# Side-chain swaps in a minibinder against a *Pachycerianthus borealis* toxin candidate

The target is toxin candidate TRINITY_DN28076_c5_g1_i4 from *Pachycerianthus borealis*.

Target sequence: MLKITSIALLALYLFFTCSEVDSKALRGKGHGRIYSRAARSGVFARQLRGMDAGCPDADAALEEHNTLRAQHGAPALEWDDKLATEARDWANKMAADGQMEHSSEDQRPGEGENLAFQWVGLPELEQTVAEDSDKMWMDEEPLYSEDNPYEALHYTQMVWKDTKKFGIGCAKAGDMMYVAARYSPIGNMMGDFGKNVQ

Starting binder sequence: MSDKKYIRGILMKRKGKYLFRVDDPSVSEEEIEKLKEKAIKVVDSQDFNDPDVLSVVRSIPPYEDPDDPSPEDDYTAYVYFKKK

This is the structural model for those sequences.
Amino acid sequence: MLKITSIALLALYLFFTCSEVDSKALRGKGHGRIYSRAARSGVFARQLRGMDAGCPDADAALEEHNTLRAQHGAPALEWDDKLATEARDWANKMAADGQMEHSSEDQRPGEGENLAFQWVGLPELEQTVAEDSDKMWMDEEPLYSEDNPYEALHYTQMVWKDTKKFGIGCAKAGDMMYVAARYSPIGNMMGDFGKNVQ
Amino acid sequence: MSDKKYIRGILMKRKGKYLFRVDDPSVSEEEIEKLKEKAIKVVDSQDFNDPDVLSVVRSIPPYEDPDDPSPEDDYTAYVYFKKK
């Protein structure tokens, strides 16, 4: 019988202010979009995904996940529009609040979540916000061990073998960009690191 | 690979301790310590007025360590510093 799960600990951590979440369907979010030059070929489909997610580099973020997963024996993740919409909605909530906060388990049943924010003083660095978030989460790899995974939980979610689907979303408020990534099925389950993280 | 106008610092805060490195091997250890102090100040205060800091990317912890009941301050951050 598991005494503690990663999700249960996160929910306990957030009990102070589990903010009410009325995640309305969002439409027309086109921040950070890259105009007409990207629309001329198959790149247009990739740019449309970035526009829908609010992250200019959403496709590159998925590719970076799958590069890392291949290096660690995990099957490739598939983009999932539902997860991406949920991620974008959560990023919008954080942008509206001006505050980083994990969603509760009830707001994302069966889903994992990685978060980041970016402050941008140099505009070109905004164009790689999702890639930079991935790299930052991946940099936890040297801290991982099966006996003590807790310092590397962004990384372990990224390479979790049983996770199949991915979506990432971004939202901007002034010079701040908020990033949320969602994963299904959820990773980081106590007792399952040995079989899911190679 | 490319001649960027910036140095990327990688700052990790874990259990009240800071680990810091830069991704430019030409930066001296003395300068790394100066960049580390600047990175800690900028990230912890979220005061983005330092003209040498071009961008910050920061995480928050996804889960608590059951053996460390106060991990909420743990993070990894990238701090982009202006060269020269």

All structures are computed, and each reported effect reflects a model's rating of the predicted interface rather than a measurement.

## Trial 1

The binder receives p.Gln46Leu and p.Val57Leu. Its loop residue Gln46 rests on target Phe117, and its third-strand Val57 on target Gln118 and Met136. The pair scores above the starting design and is carried forward. Both leucines keep those contacts, and Leu57 also reaches target Asp132. Fuller nonpolar packing may explain the gain, though neither swap is tested alone.

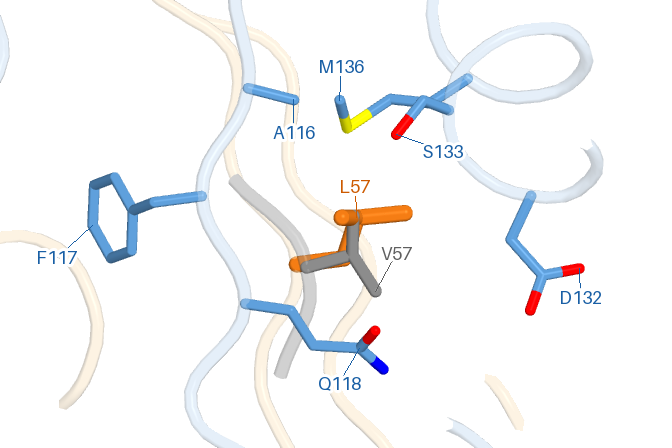
Binder p.Val57Leu near target Gln118, Asp132 and Met136, with the old side chain gray, the new one orange and target residues blue. Throughout, dashed lines are the polar contacts of just the one model drawn; the text follows the consensus of the predictions, so the two can differ.

## Trial 2

Swap p.Arg58Glu alters a strand residue lying against target Phe117, and p.Glu72Met a helix residue without a steady partner. Predicted binding is about unchanged, and neither is kept. In a shifted pose, Glu58 forms a salt bridge with target Arg33, and Met72 meets target His31. The backbone hydrogen bond to Phe117 survives and may matter more than the charge at binder position 58.

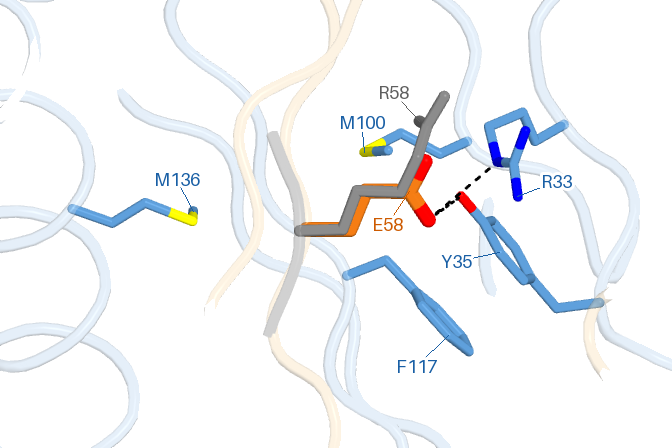
Binder p.Arg58Glu with target Arg33, Tyr35 and Phe117.

## Trial 3

In the binder's loops, p.Leu46Gly removes a side chain touching target Phe117, while p.Glu64Tyr replaces one grazing target Arg108 and Asn188. The variant scores about level with the best design so far and is set aside. Tyr64 only brushes target Tyr150. Binder Phe48 picks up Phe117, perhaps compensating for the missing leucine.

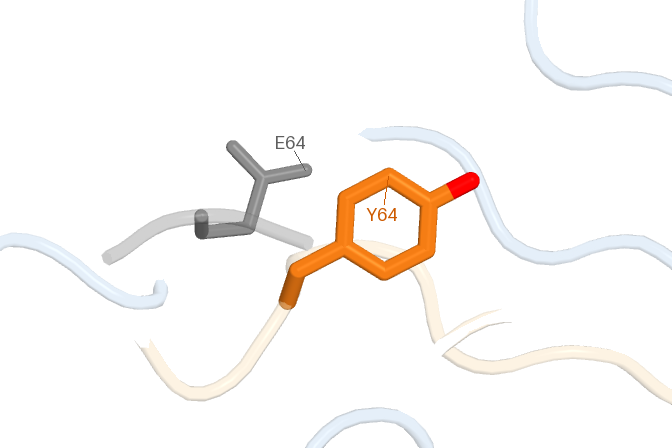
Binder p.Glu64Tyr, with the old binder laid onto the new pose and no target residue near enough to draw.

## Trial 4

Swap p.Ser55Gly removes a strand hydroxyl bonded to target Gln118 and Trp119, and p.Ile60Gly a loop side chain against target Met100 and Leu115. The modelled interaction hardly changes in strength, and the pair is dropped. The pose shifts, with Gly60 hydrogen-bonding to target Leu115 and His154. Backbone bonding may offset the lost packing.

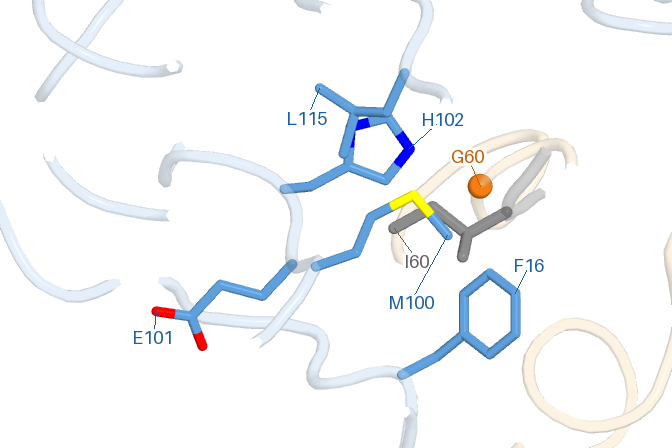
Binder p.Ile60Gly with target Met100, His102 and Leu115.

## Trial 5

Swap p.Asp67Ser changes a loop residue skimming target Met190. With it, p.Tyr78Trp replaces a fourth-strand ring that contacts and hydrogen-bonds to target Lys135, Met136 and Asp139. Predicted binding stays similar, so neither is adopted. Ser67 has no steady partner, while Trp78 retains much of the packing and a bond to Asp139, suggesting that another aromatic hydrogen-bond donor can serve here.

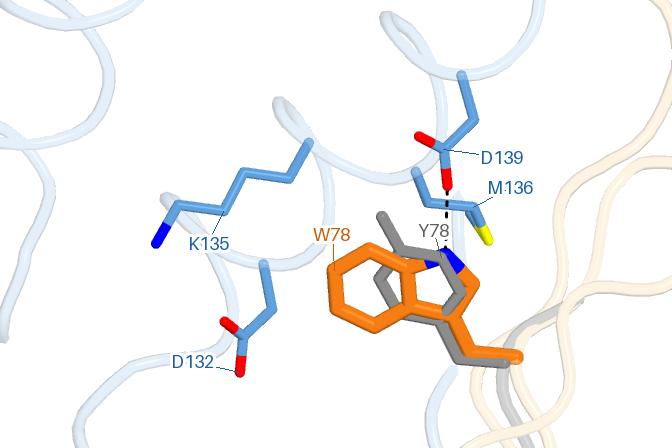
Binder p.Tyr78Trp with target Asp132, Lys135, Met136 and Asp139.

## Trial 6

Swaps p.Glu64Leu and p.Pro66Thr fall in a binder loop, where Glu64 grazes target Arg108 and Asn188 and Pro66 has no lasting contact. The variant roughly ties with the best design so far, which stands. Leu64 reaches target Leu153, but binder Asp65 loses its packing against target Tyr150, possibly an even trade.

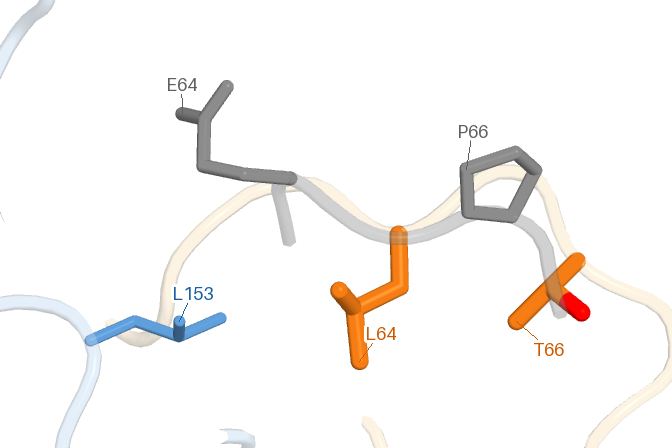
Binder p.Glu64Leu and p.Pro66Thr near target Leu153, with the old binder laid onto the new pose.

## Trial 7

This trial combines p.Glu64Asp, p.Asp65Tyr, p.Asp67Glu and p.Glu72Gly. Of the original binder residues, only loop Asp65 is firmly engaged, hydrogen-bonding to target Tyr150. No clear change in binding is predicted, and none is retained. Tyr65 lies against target Tyr150, Leu153 and Asn188, and Glu67 against target Met190. The contacts do not explain why this extra packing brings no gain.

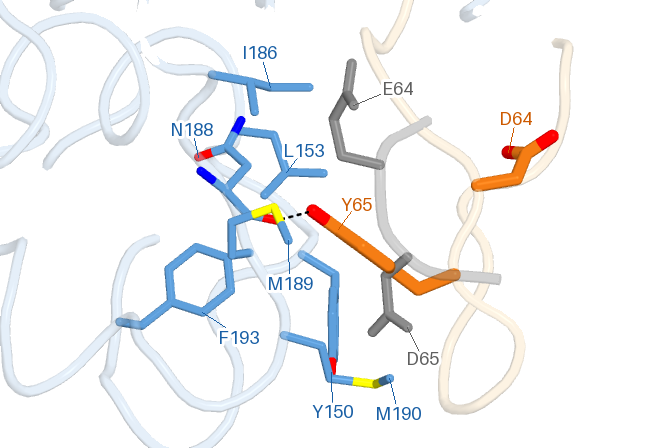
Binder p.Asp65Tyr and p.Glu64Asp with target Tyr150, Leu153 and Asn188.

## Trial 8

The swaps are p.Arg58Met, p.Glu64Tyr, p.Pro71Ala and p.Thr76Ser. On the binder's strands, Arg58 contacts target Phe117, and Thr76 target Met136 and Glu140; loop Glu64 and helical Pro71 touch little or nothing. The modelled interaction gets stronger, and all four are carried forward.

Met58 and Ser76 keep the same partners, while Tyr64 and Ala71 remain peripheral. As the pose shifts, binder Met12, Leu19 and Pro62 gain contacts with target Glu140, Leu143 and His102, respectively. This reseating may underlie the benefit, which cannot be assigned to one swap.

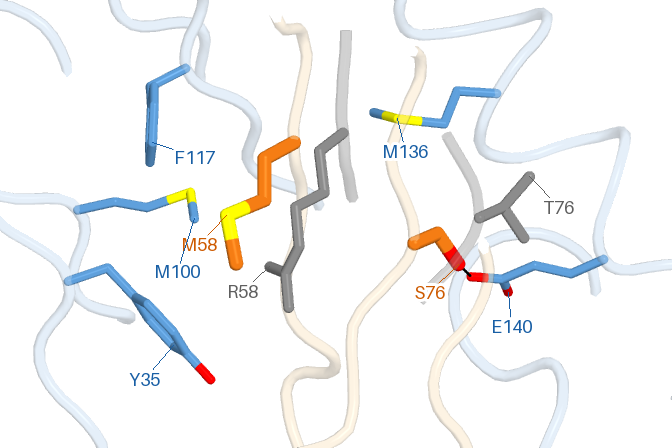
Binder p.Arg58Met and p.Thr76Ser with target Phe117, Met136 and Glu140.

## Trial 9

The binder's loops receive p.Lys15Leu, p.Phe48Leu, p.Val53Ser and p.Pro62Leu. Lys15 forms a salt bridge with target Glu151, Phe48 and more faintly Val53 touch target Trp119, and Pro62 sits against target His102 and Leu153. The variant scores far below the best design so far and is discarded. The model cannot place it reliably, so no particular contact explains the loss.

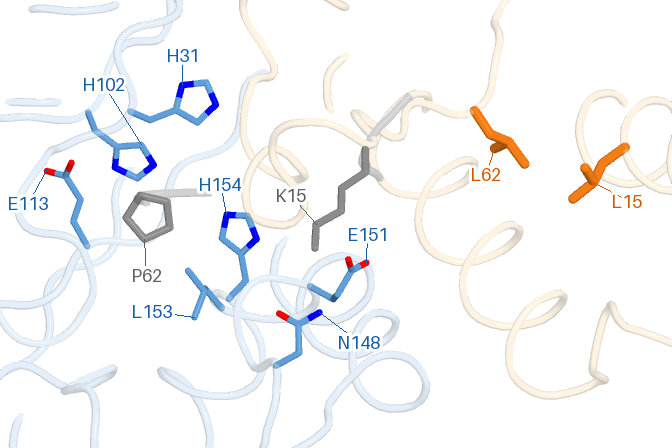
Binder p.Pro62Leu and p.Lys15Leu, laid onto the earlier design's pose, with target His102, Glu151 and Leu153.

## Trial 10

Swap p.Tyr6Ser removes a first-strand ring from target Leu122 and Leu125, while p.Ile60Asn alters a side chain against target Met100 and His102. The pair is predicted to weaken binding and is not kept. In the shifted pose, Ser6 has no steady contact, and Asn60 hydrogen-bonds to target His102 and His154. Those polar bonds may not repay the loss of hydrophobic cover.

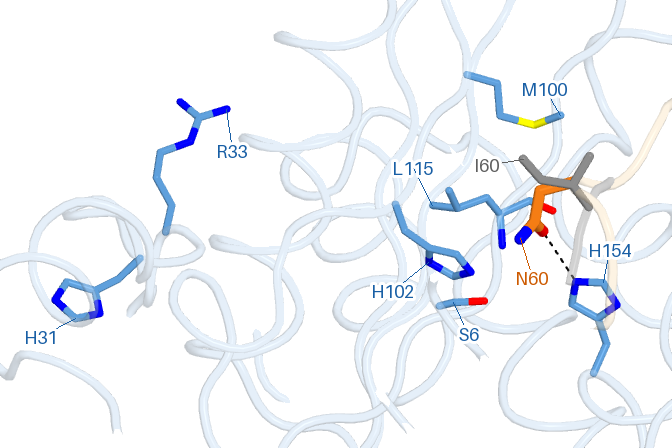
Binder p.Ile60Asn with target Met100, His102, Leu115 and His154.

## Trial 11

The binder takes p.Phe48Tyr, p.Ser59Leu, p.Glu72Arg and p.Tyr78Phe, at positions whose target partners include Trp119, Met136, His31 and Asp139, respectively. The modelled interaction gets much weaker, and the set is dropped. The pose moves, Tyr48 adds target Met176, and Leu59 adds target Trp137 and His154. Arg72 disengages, and Phe78 lacks the tyrosine's hydrogen bonds. Crowding at binder position 59 or the missing hydroxyl could contribute.

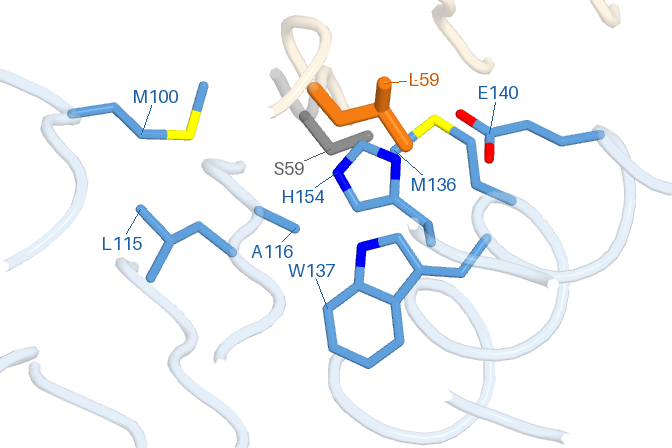
Binder p.Ser59Leu with target Met136, Trp137 and His154.

## Trial 12

Here p.Met12Gln joins p.Lys15Asn, p.Ser55Gly and p.Asp65Asn. First-strand Met12 lies across target Asp139, Glu140 and Leu143; the others contact target Glu151, Trp119 and Tyr150, respectively. Predicted binding holds about steady, and the swaps are left behind. Gln12 hydrogen-bonds to the Asp139 backbone and Asn15 to Glu151, plausibly making up for the lost packing and salt bridge.

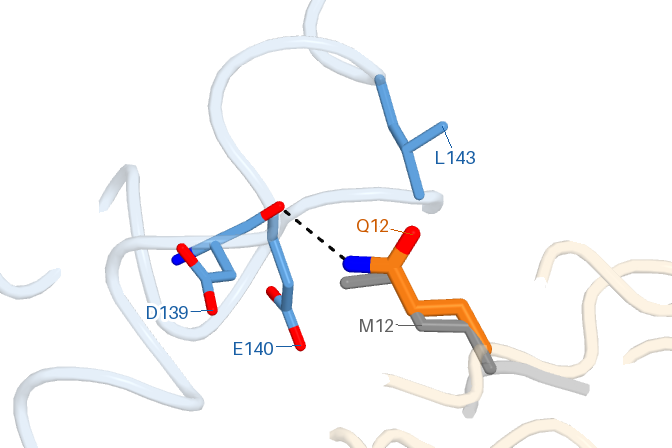
Binder p.Met12Gln with target Asp139, Glu140 and Leu143.

## Trial 13

The swaps are p.Tyr6Glu, p.Asp44Gly, p.Pro62Phe and p.Ser76Ala. Tyr6 covers target Leu122 and Leu125, Pro62 meets target His102 and Leu153, Ser76 bonds to target Glu140, and helical Asp44 has no steady partner. The combination is predicted to impair binding greatly and is rejected. With the pose altered, Glu6 only skims Leu122, Phe62 trades Leu153 for target Arg108, and Ala76 loses the hydrogen bond. Disturbing several sites at once probably contributes.

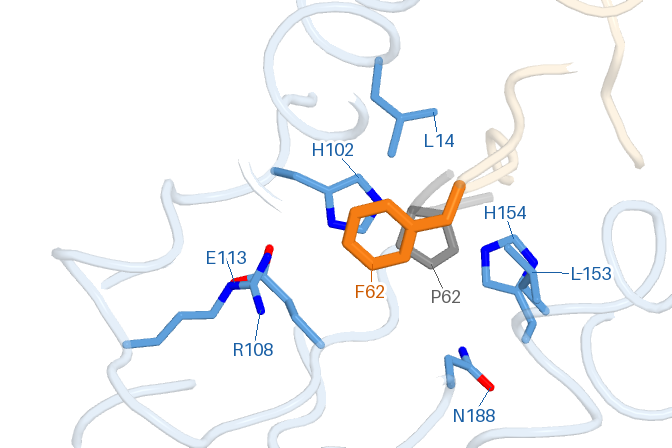
Binder p.Pro62Phe with target His102, Arg108 and Leu153.

## Trial 14

Loop swaps p.Asp47His and p.Val53Leu replace, respectively, an unengaged residue and one brushing target Trp119. The variant scores about the same as the best design so far, which remains in place. His47 finds no steady partner, and Leu53 settles against Trp119. Loss of the salt bridge between binder Lys15 and target Glu151 may cancel any gain.

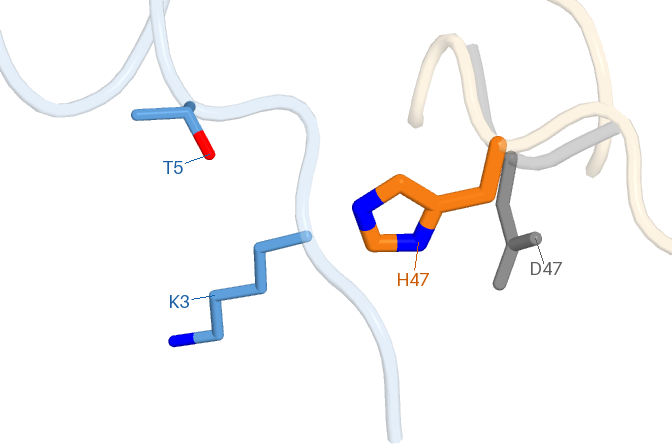
Binder p.Asp47His with target Lys3 and Thr5.

## Trial 15

The binder's loops take p.Leu46Met, p.Pro62Ile, p.Tyr63Glu and p.Pro66Ile. Leu46 touches target Tyr35 and Phe117, while the other three together cover target Leu26, Arg27, His102, Tyr150 and Leu153. The variant scores below the best design so far and is not retained. The pose shifts; Met46 keeps Phe117 and Ile62 keeps Leu153, but Glu63 and Ile66 disengage. Removing an aromatic ring and two prolines may loosen this loop.

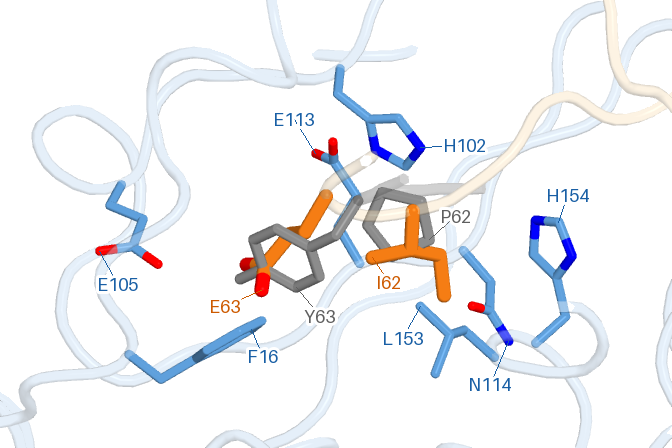
Binder p.Pro62Ile and p.Tyr63Glu with target His102, Leu153 and His154.

## Trial 16

Swaps p.Val53Glu and p.Ile60Arg introduce charges where Val53 grazes target Trp119 and Ile60 rests on target Met100 and His102. They are predicted to impair binding and are dropped. In a changed pose, Glu53 skims target Gly121 and Leu122, and Arg60 loses both packing and backbone bonding to His102. A long, charged side chain may fit poorly there.

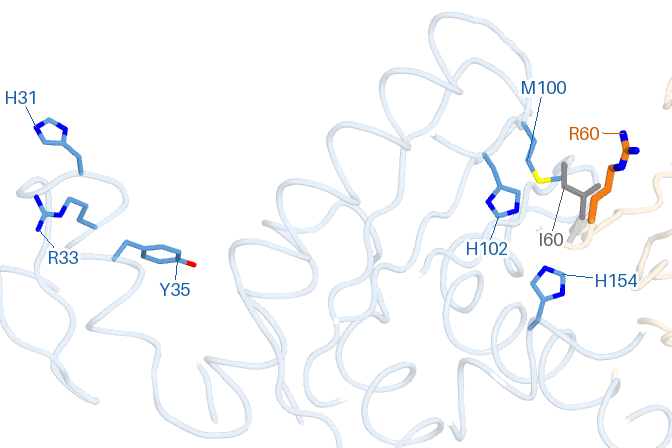
Binder p.Ile60Arg with target Arg33, Met100, His102 and His154.

## Trial 17

This trial joins p.Lys5Arg, p.Phe48Met, p.Val56Thr and p.Tyr63Ser. Lys5 lightly touches target Glu124, Phe48 and the Val56 backbone engage target Trp119, and Tyr63 contacts target Leu26, Arg27 and Leu153. The modelled interaction gets weaker, and none is kept. Met48 and Thr56 preserve their Trp119 contacts, Arg5 has no steady partner, and Ser63 scarcely reaches the target. Losing the tyrosine's packing is a plausible, unisolated cause.

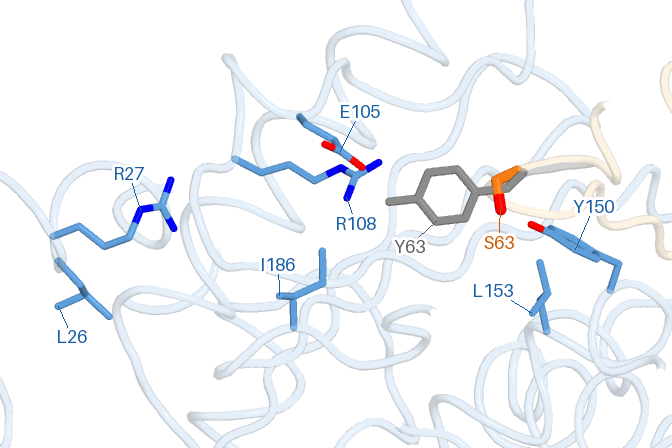
Binder p.Tyr63Ser with target Leu26, Arg27, Tyr150 and Leu153.

## What the predictions favor

The overall best design comes from trial 8 and scores far above the start. It carries p.Gln46Leu, p.Val57Leu, p.Arg58Met, p.Glu64Tyr, p.Pro71Ala and p.Thr76Ser.

Final binder sequence: MSDKKYIRGILMKRKGKYLFRVDDPSVSEEEIEKLKEKAIKVVDSLDFNDPDVLSVLMSIPPYYDPDDPSAEDDYSAYVYFKKK

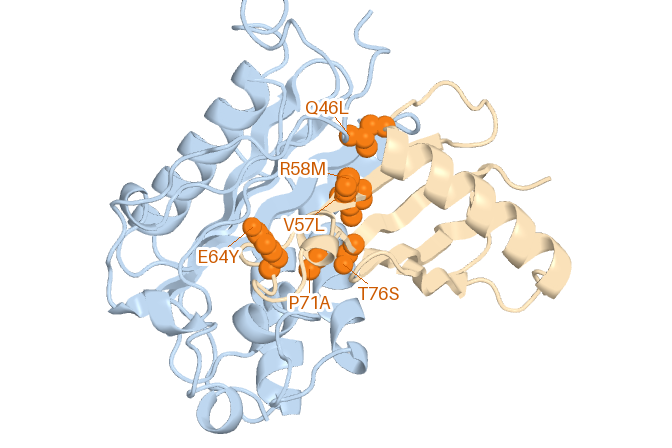
The final complex, with the target pale blue, the binder pale orange and side chains that differ from the start as orange spheres.

The predictions favor a binder strand, residues 54 to 58, whose backbone pairs with target Phe117, Trp119 and Gly121. Nonpolar binder Leu46, Leu57 and Met58 pack around target Phe117 and Met136, although their individual contributions are unresolved. Binder Arg14 and Arg21 supply positive charge to target Asp139, Glu140 and Glu151, supported by hydrogen-bond donors at binder positions 76 and 78.

Around this core, the predictions favor keeping binder Tyr6 against target Leu122 and Leu125, binder Phe48 against target Trp119, and binder Pro62 and Tyr63 against target Leu153. Every variant replacing one of these rings scores lower, though always alongside other swaps. With the same caveat, the predictions argue against asparagine or arginine at binder position 60, where isoleucine and glycine both serve, and against combining bulk at 59 with loss of the donor at 78. Extra packing at binder positions 53, 64, 65 and 72 brings no clear predicted benefit.